Biochemist: The target is a bacterial thermonuclease family protein: MRGRIHVRHLRFFLMLVVSLSAHPETLSGTVVGVADGDTITVLDANRAQHKIPLGAIDAPEKAQPFGQRSKEFMSAMVFGKDVDVQWQKHDRYQRIVGKVMVADPNCRTSYCPKTLDAGLAQITVGLAWWYRKYAKEQSPEDAGRYEFAEQEARAKRAGLWADGQPIPPWDWRKEARR

The starting design is a 71-residue minibinder: MEFFESESYSEREKRAGRKAKRLAKEVRKKGGSVEEFLRRFRASGDFDFSSRIYIVLLYYWFFAYDKKFLR

The two are predicted to dock like this:
């Protein structure tokens, strides 16, 4: 009876590891559109267009304070550039949702590492919220980085955090439907 | 306090941020583009770009000359 305690604990750990072991896929292409601060359009090598919501962030809506600024910042980061979208699932609207990586702006060769996380950058400057409902789909490392970046942006009153009572986009959308 | 003044930013990155703030104001006042701003910042020669510095540059392009927009 007592010898099974170690085996039971090992199986419990293995179950947790399996639940976290999903492998992301990569979609590569050129950004041909920026709809807002958290949604882009990527044209792939097969000439297919993909509307990509950025995972784990939620940017202010167009009519919301900082909505236009968030869109402009995203466009400055990614428009017309090659990106990698790291993703695991489609959303309920069959869109690829993922982490968008873009090249270091100093890269001057044909092989540019994509080191700029566009979603993390939006959070860092106070132009998007970390969307906690998506956090379970993030790696623990990315969830930690996004959380820390939001905490730092709040503490510095960066971007939207300069407002004492900013309305999250998910609450803004609920009020708009009523 | 500027968002790049945190402990997580190196002194080199902080200097780059202060320079970016001044240059962004100058280029925007003359009606220049973000591409001109980035080109001029890079031509100043004092800093290697990193993803973090690029974000600082874009932040100052969009925000730094108008602190009252935060109202």
């Amino acid at each position: 009876m007592r010898g099974r305690i170690h085996v039971r604990h090992l199986r419990f750990f293995l179950m947790l590891v399996v639940s976290l072991s999903a492998h992301p896929e990569t979609l590569s292409g050129t950004v041909v559109g920026v709809a807002d601060g958290d949604t882009i359009t990527v044209l792939d090598a097969n000439r297919a267009q993909h509307k990509i919501p950025l995972g784990a962030i939620d940017a202010p809506e167009k009519a919301q304070p900082f909505g236009q600024r968030s869109k402009e910042f995203m466009s400055a980061m990614v428009f017309g550039k090659d990106v990698d979208v790291q993703w695991q699932k489609h959303d309920r609207y069959q869109r690829i949702v993922g982490k968008v990586m873009v090249a270091d702006p100093n890269c001057r060769t044909s092989y540019c590492p994509k080191t700029l996380d566009a979603g993390l950058a939006q959070i860092t400057v106070g132009l998007a919220w970390w969307y906690r409902k998506y956090a379970k789909e993030q790696s623990p490392e990315d969830a930690g980085r996004y959380e820390f970046a939001e905490q730092e942006a709040r503490a510095k009153r960066a971007g939207l955090w300069a407002d004492g009572q900013p309305i999250p986009p998910w609450d803004w959308r609920k009020e708009a439907r009523r | 306090m500027e968002f790049f003044e945190s402990e997580s930013y190196s002194e080199r990155e902080k200097r780059a941020g202060r320079k970016a703030k001044r240059l962004a104001k100058e280029v925007r006042k003359k009606g220049g583009s973000v591409e001109e701003f980035l080109r001029r910042f890079r031509a100043s020669g004092d800093f290697d770009f990193s993803s973090r510095i690029y974000i600082v540059l874009l932040y100052y392009w969009f925000f730094a000359y108008d602190k009252k927009f935060l109202r």

How does it sit on the target?

Structural biologist: It has no reliable predicted placement. All structures and rankings here come from computation, not from measurement.

Biochemist: What does mutating binder tyrosine 65 to serine do?

Structural biologist: The mutant ranks better and becomes the parent, the design that mutations build on. The binder now has a credible pose, although Ser65, in helix 3, makes no consistent target contact. Perhaps the tyrosine ring obstructs docking.

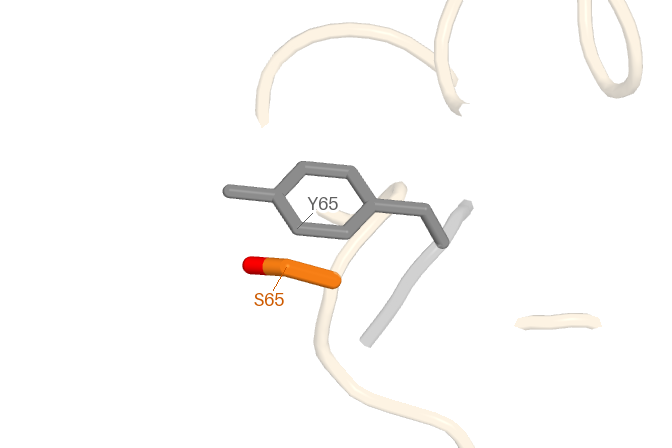
Binder tyrosine 65 to serine, with the old side chain gray and the new orange; target residues, blue in close-ups, are too distant to appear. These views use one predicted model apiece and draw its polar contacts as dashes; the text follows the consensus of the predictions, so the two can differ.

Biochemist: And phenylalanine 3 to asparagine, arginine 42 to glutamate and phenylalanine 47 to arginine?

Structural biologist: Together they rank worse. In the parent, Phe3 lies against target Val125 and Ala158, Arg42 hydrogen-bonds to target Asn106, and Phe47 grazes that asparagine. The mutant's pose is uncertain, and no single mutation can be blamed.

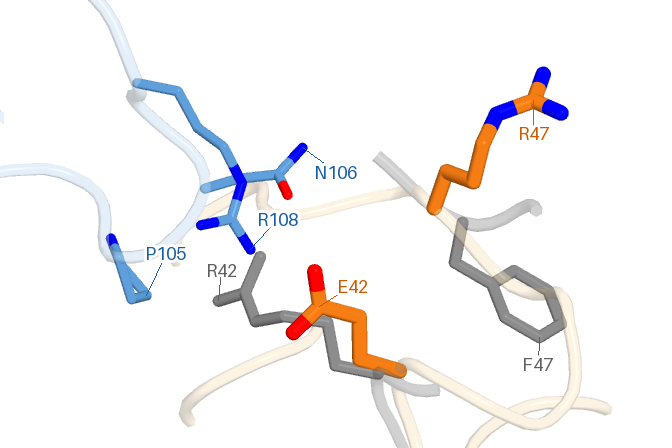
Arginine 42 to glutamate and phenylalanine 47 to arginine, overlaid on the parent's pose by target Pro105, Asn106 and Arg108.

Biochemist: What about phenylalanine 63 to glutamate?

Structural biologist: It ranks about the same, so the parent stays. The ring's packing against target Phe66, Arg69, Leu127 and Gly159 gives way to a glancing contact with Arg69, suggesting that it is dispensable.

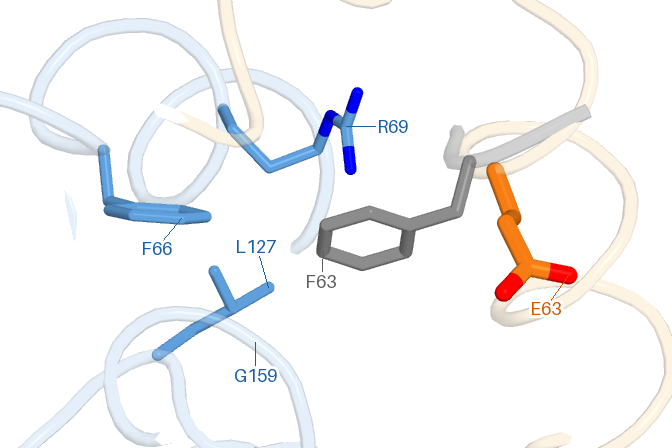
Phenylalanine 63 to glutamate, with target Phe66, Arg69, Leu127 and Gly159.

Biochemist: Phenylalanine 62 to alanine?

Structural biologist: That ranks better and is kept. Alanine still meets target Glu72 and Phe73 but gives up Ala76, while binder Arg28 gains a salt bridge to target Glu72. A smaller side chain may let helix 3 settle more comfortably against the target's helix.

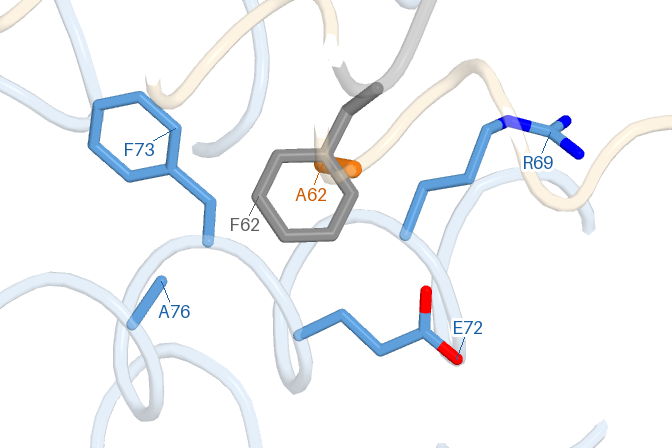
Phenylalanine 62 to alanine, with target Arg69, Glu72, Phe73 and Ala76.

Biochemist: How does leucine 58 to tryptophan fare?

Structural biologist: It ranks far worse. The leucine nestles against target Phe73, Ala76 and Met77, whereas tryptophan leaves the binder without a dependable pose. The double ring is probably too large for this hydrophobic patch.

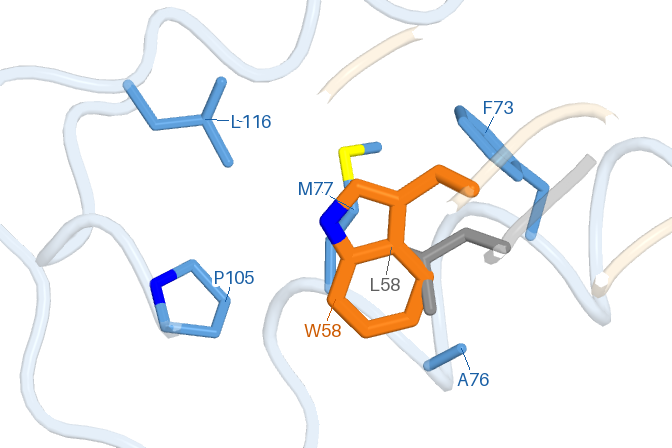
Leucine 58 to tryptophan, with target Phe73, Ala76 and Met77.

Biochemist: Tyrosine 54 to aspartate, leucine 58 to histidine and aspartate 66 to histidine?

Structural biologist: This mutant ranks far worse and cannot be placed reliably. The parent's Tyr54 hydrogen-bonds to target Lys81 and rests on Pro105 and Leu116, and its Asp66 pairs with target Arg69. Disturbing either, or making binder position 58 polar, could be responsible.

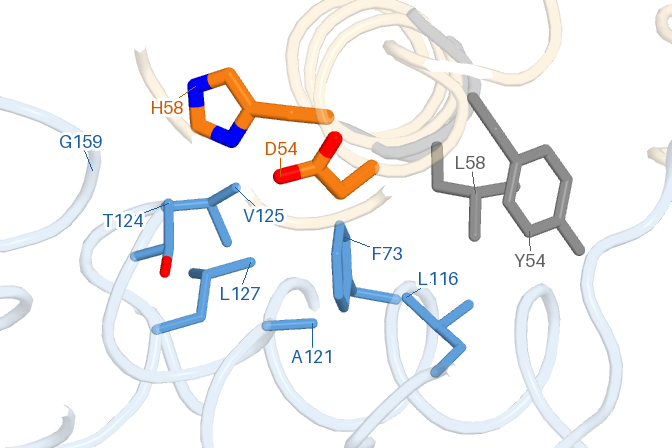
Tyrosine 54 to aspartate and leucine 58 to histidine, overlaid on the parent's pose with target Phe73, Leu116 and Ala121.

Biochemist: What of arginine 28 to lysine, phenylalanine 49 to alanine and alanine 62 to glutamate?

Structural biologist: They also rank far worse, with no clear pose. In the parent, Arg28 and Ala62 both contact target Glu72, and the Phe49 backbone hydrogen-bonds to target Asn106. The new glutamate might crowd and repel Glu72, but its effect isn't isolated.

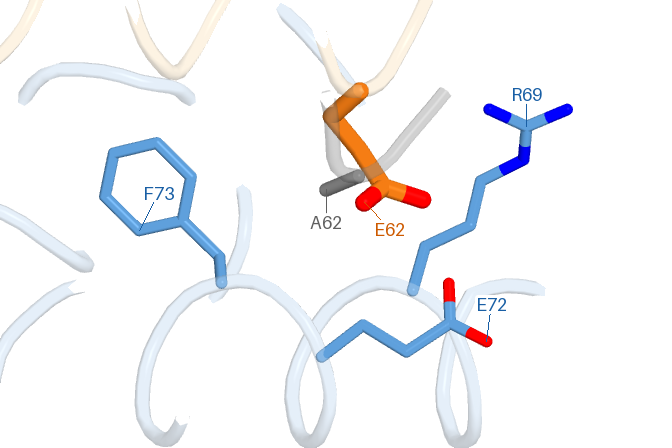
Alanine 62 to glutamate, with target Arg69, Glu72 and Phe73.

Biochemist: Valine 34 to alanine?

Structural biologist: The mutant ranks worse. In helix 2, alanine sits against target Ala76, which valine only brushes, while binder Met1 loses target Ala162. These small shifts don't readily explain the drop.

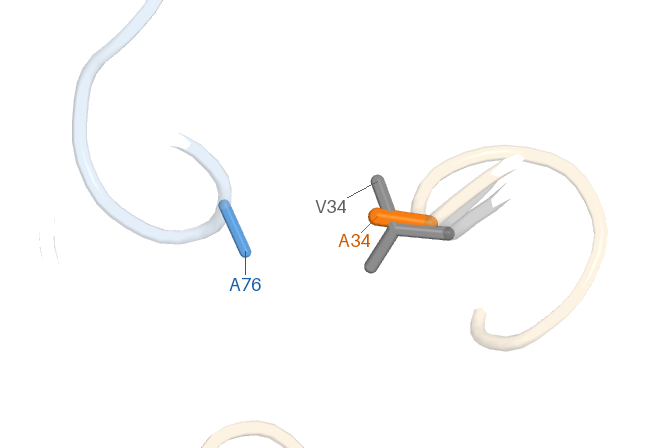
Valine 34 to alanine, with target Ala76.

Biochemist: How about serine 50 to asparagine, phenylalanine 63 to tyrosine and serine 65 to threonine?

Structural biologist: That combination ranks far worse, and its placement is uncertain. The parent's Ser50 skims target Asn106, its Ser65 skims target Arg69 and Glu72, and its Phe63 meets target Phe66, Arg69 and Leu127. Each mutation adds a little bulk, but the contacts reveal no specific cause.

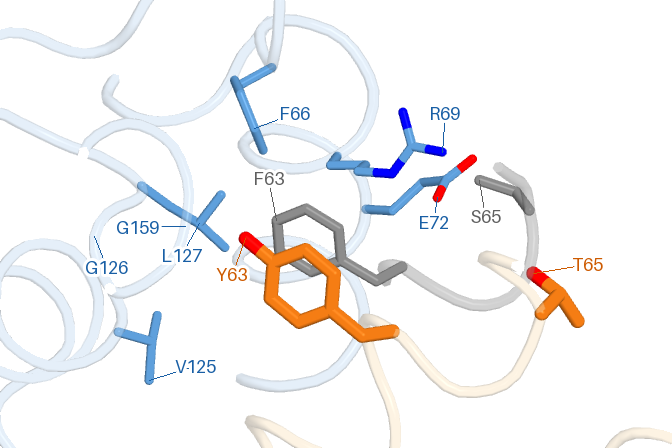
Phenylalanine 63 to tyrosine and serine 65 to threonine, with target Phe66, Arg69, Glu72 and Leu127.

Biochemist: Leucine 58 to methionine?

Structural biologist: It ranks far worse. Methionine is hydrophobic too, yet the defined pose on target Phe73, Ala76 and Met77 is lost. Taken with tryptophan, this suggests that leucine's compact, branched shape matters.

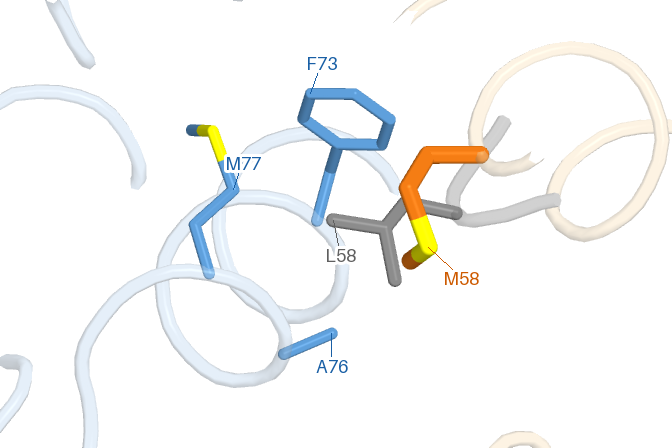
Leucine 58 to methionine, with target Phe73, Ala76 and Met77.

Biochemist: And isoleucine 55 to tryptophan?

Structural biologist: This one ranks far worse as well. The isoleucine, in helix 3, touches target Phe73, Leu116 and Ala121. Tryptophan trades Phe73 for Thr124, and binder Ser51 loses its hydrogen bond to target Asp104. The bulk may push the helix out of position.

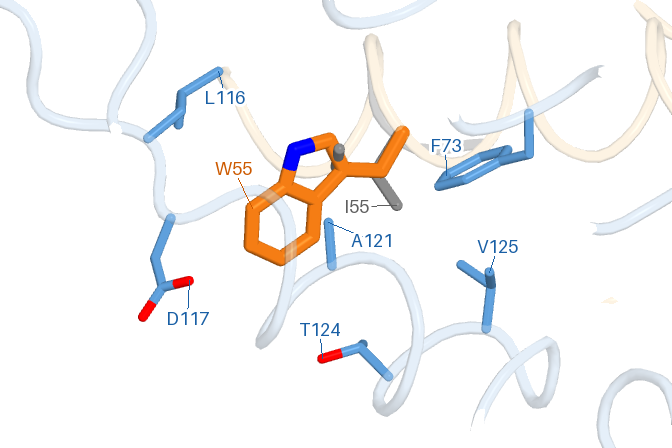
Isoleucine 55 to tryptophan, with target Phe73, Leu116, Ala121 and Thr124.

Biochemist: Methionine 1 to tyrosine?

Structural biologist: The ranking hardly moves, and methionine stays. Tyrosine keeps the contact with target Ala162, adds Arg157 and Ala158, and hydrogen-bonds to the Lys156 backbone. However, binder Asp66 loses its salt bridge to target Arg69, so gains and losses may cancel.

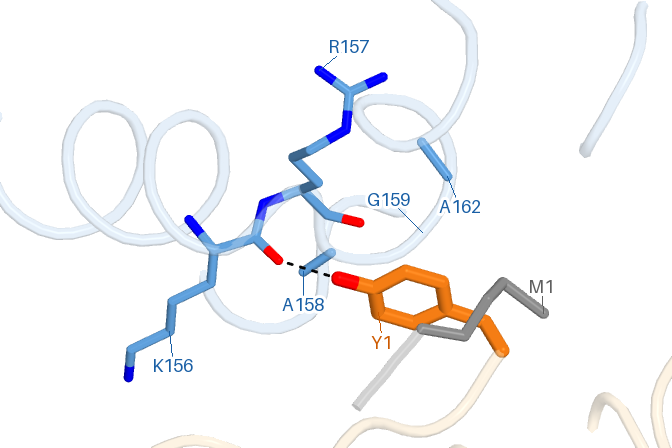
Methionine 1 to tyrosine, with target Lys156, Arg157, Ala158 and Ala162.

Biochemist: Phenylalanine 3 to glutamine, arginine 42 to histidine and leucine 58 to glutamate?

Structural biologist: These rank far worse, leaving no trustworthy pose. The parent's Phe3 touches target Ala158, and its Arg42 hydrogen-bonds to the backbone of target Pro105. Burying a charge in place of binder Leu58 is a plausible cause, though the other mutations may contribute.

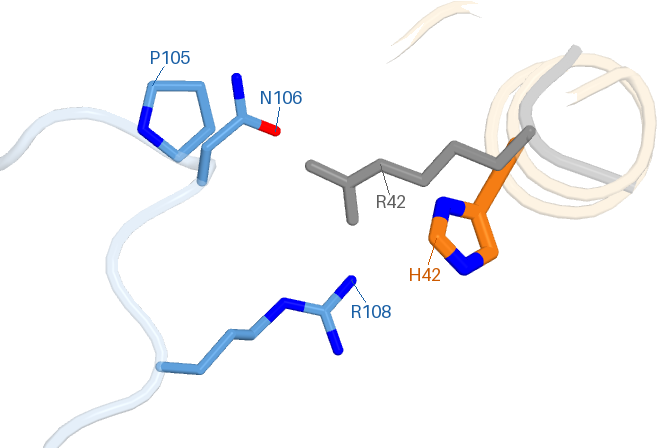
Arginine 42 to histidine, overlaid on the parent's pose by target Pro105, Asn106 and Arg108.

Biochemist: What does phenylalanine 63 to glutamate do in the current parent?

Structural biologist: Here it ranks better and is carried forward. Glutamate again gives up target Phe66 and Leu127 and only grazes Arg69, but now binder Ile55 gains target Val125 and binder Ser65 settles against target Glu72. The parents in the two comparisons differ only at position 62, so alanine there may allow the helix to reseat.

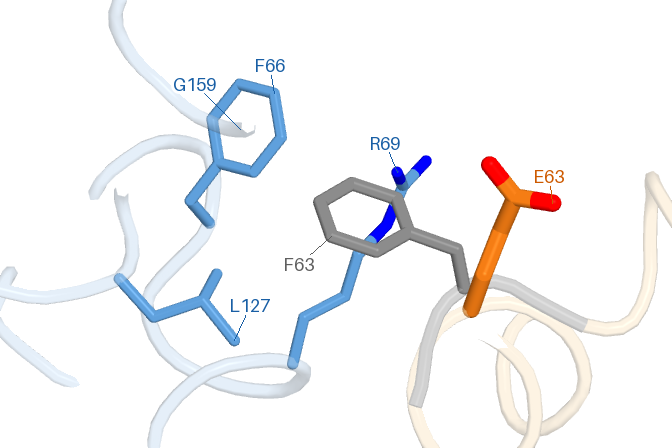
Phenylalanine 63 to glutamate, with target Phe66, Arg69, Leu127 and Gly159.

Biochemist: Tyrosine 9 to aspartate, serine 51 to histidine and serine 65 to lysine?

Structural biologist: The mutant ranks roughly level with the parent and isn't kept. Binder position 9 loses a faint contact with target Lys156, position 51 swaps a hydrogen bond to target Asp104 for packing against Thr115 and Leu116, and position 65 adds a salt bridge to target Glu72. Binder Phe3 loses target Lys156 and Ala158, possibly offsetting the gains.

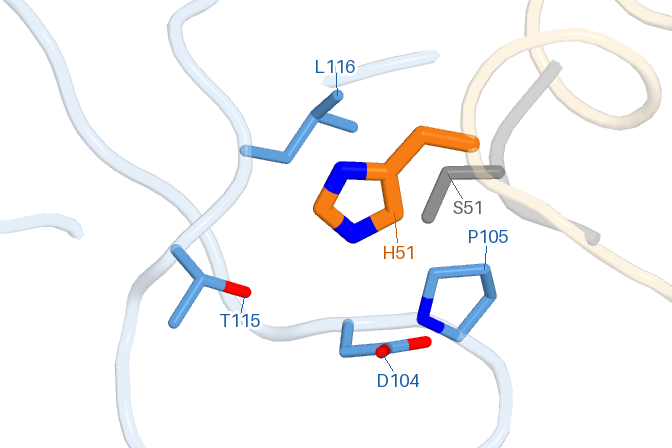
Serine 51 to histidine, with target Asp104, Pro105, Thr115 and Leu116.

Biochemist: Aspartate 46 to phenylalanine, leucine 57 to valine and phenylalanine 69 to aspartate?

Structural biologist: They rank better, and all three join the parent. None of the new side chains steadily touches the target. Binder Phe69's contact with target Arg69 disappears, while binder Tyr59 gains packing and a hydrogen bond with that arginine. The benefit looks indirect and can't be assigned to one mutation.

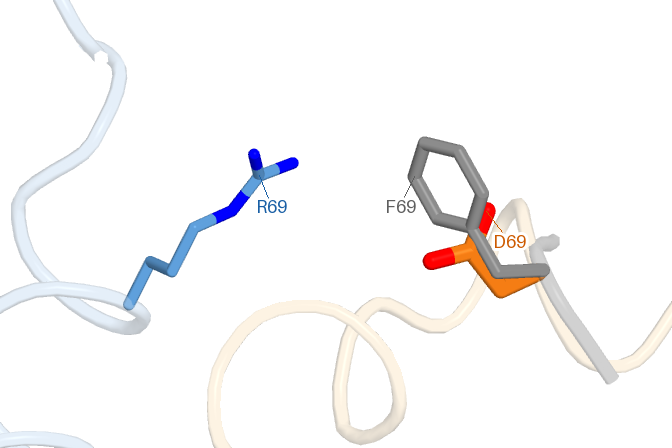
Binder phenylalanine 69 to aspartate, with target Arg69.

Biochemist: Phenylalanine 49 to tryptophan, isoleucine 55 to valine and tyrosine 59 to glutamine?

Structural biologist: That set ranks far worse. Valine keeps target Phe73 but loses Ala121, Thr124 and Val125. Glutamine keeps target Val125 but loses Arg69, Phe73, Leu127 and Gly159. Tryptophan shifts its loop's packing from target Pro105 to Asn106. Thinner packing along helix 3 seems the likeliest explanation, though the effects aren't separated.

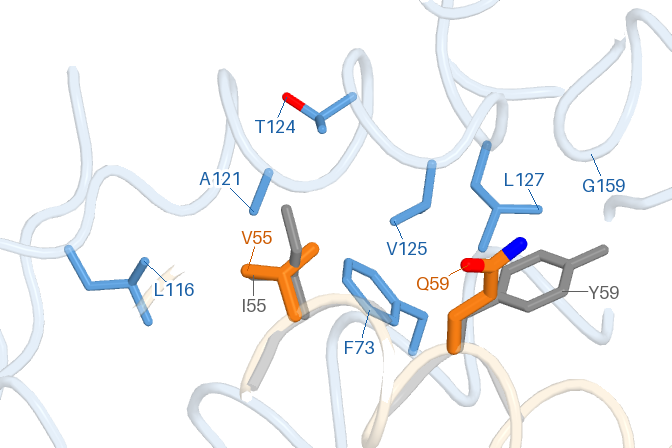
Tyrosine 59 to glutamine and isoleucine 55 to valine, with target Phe73, Ala121, Thr124, Val125 and Leu127.

Biochemist: Phenylalanine 3 to methionine, alanine 62 to threonine and glutamate 63 to phenylalanine?

Structural biologist: Against the parent, they rank far worse. Methionine loses target Val125 and only skims Lys156 and Ala158, and threonine loses target Glu72. The restored phenylalanine regains target Phe66 and Leu127 but forfeits the parent's salt bridge to Arg69. Binder Ile55 also slips off target Phe73 and Val125, so the combined bulk may displace helix 3.

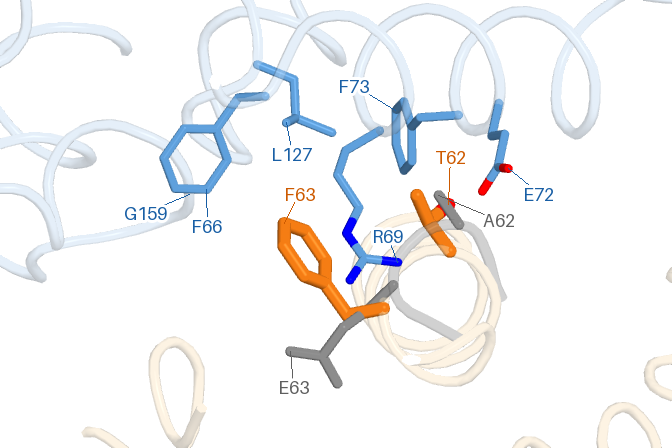
Alanine 62 to threonine and glutamate 63 to phenylalanine, with target Phe66, Arg69, Glu72, Phe73 and Leu127.

Biochemist: Which design ranks best overall?

Structural biologist: It combines tyrosine 65 to serine, phenylalanine 62 to alanine, phenylalanine 63 to glutamate, aspartate 46 to phenylalanine, leucine 57 to valine and phenylalanine 69 to aspartate. It ranks far better than the start, and its interface is predicted with confidence.

Its sequence is: MEFFESESYSEREKRAGRKAKRLAKEVRKKGGSVEEFLRRFRASGFFDFSSRIYIVVLYYWAEASDKKDLR

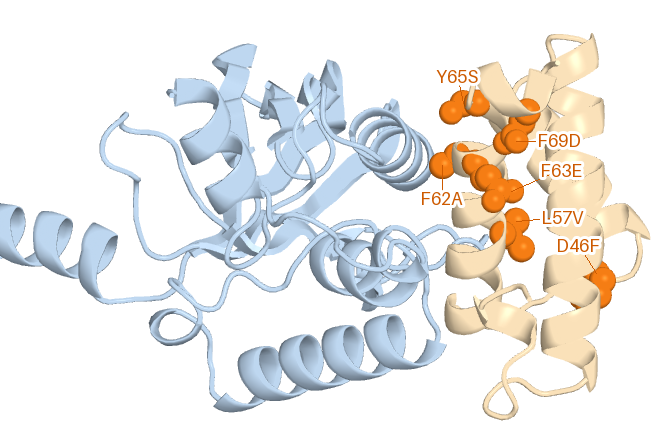
The whole final complex, with the target pale blue, the binder pale orange and side chains that differ from the start as orange spheres.

Biochemist: So what does this target want from a binder?

Structural biologist: The predictions favor a helix with a closely fitted hydrophobic face over target Phe73, Met77 and Val125. On the binder, that means leucine at 58, isoleucine at 55, probably tyrosine at 59, and a small residue such as alanine at 62.

Around that core, binder Glu63 and Asp66 pair with target Arg69, and binder Arg28 with target Glu72. Binder Tyr54 hydrogen-bonds to target Lys81, binder Arg42 and Phe49 hold the target loop at Pro105 and Asn106, and binder Phe3 covers target Val125 and Ala158, although most of these are only mutated in combination. At binder position 65, serine is favored over tyrosine.

The predictions argue against replacing Leu58, even with methionine, against large rings at 55 or 62, and against assuming that extra contacts at the edge improve a design.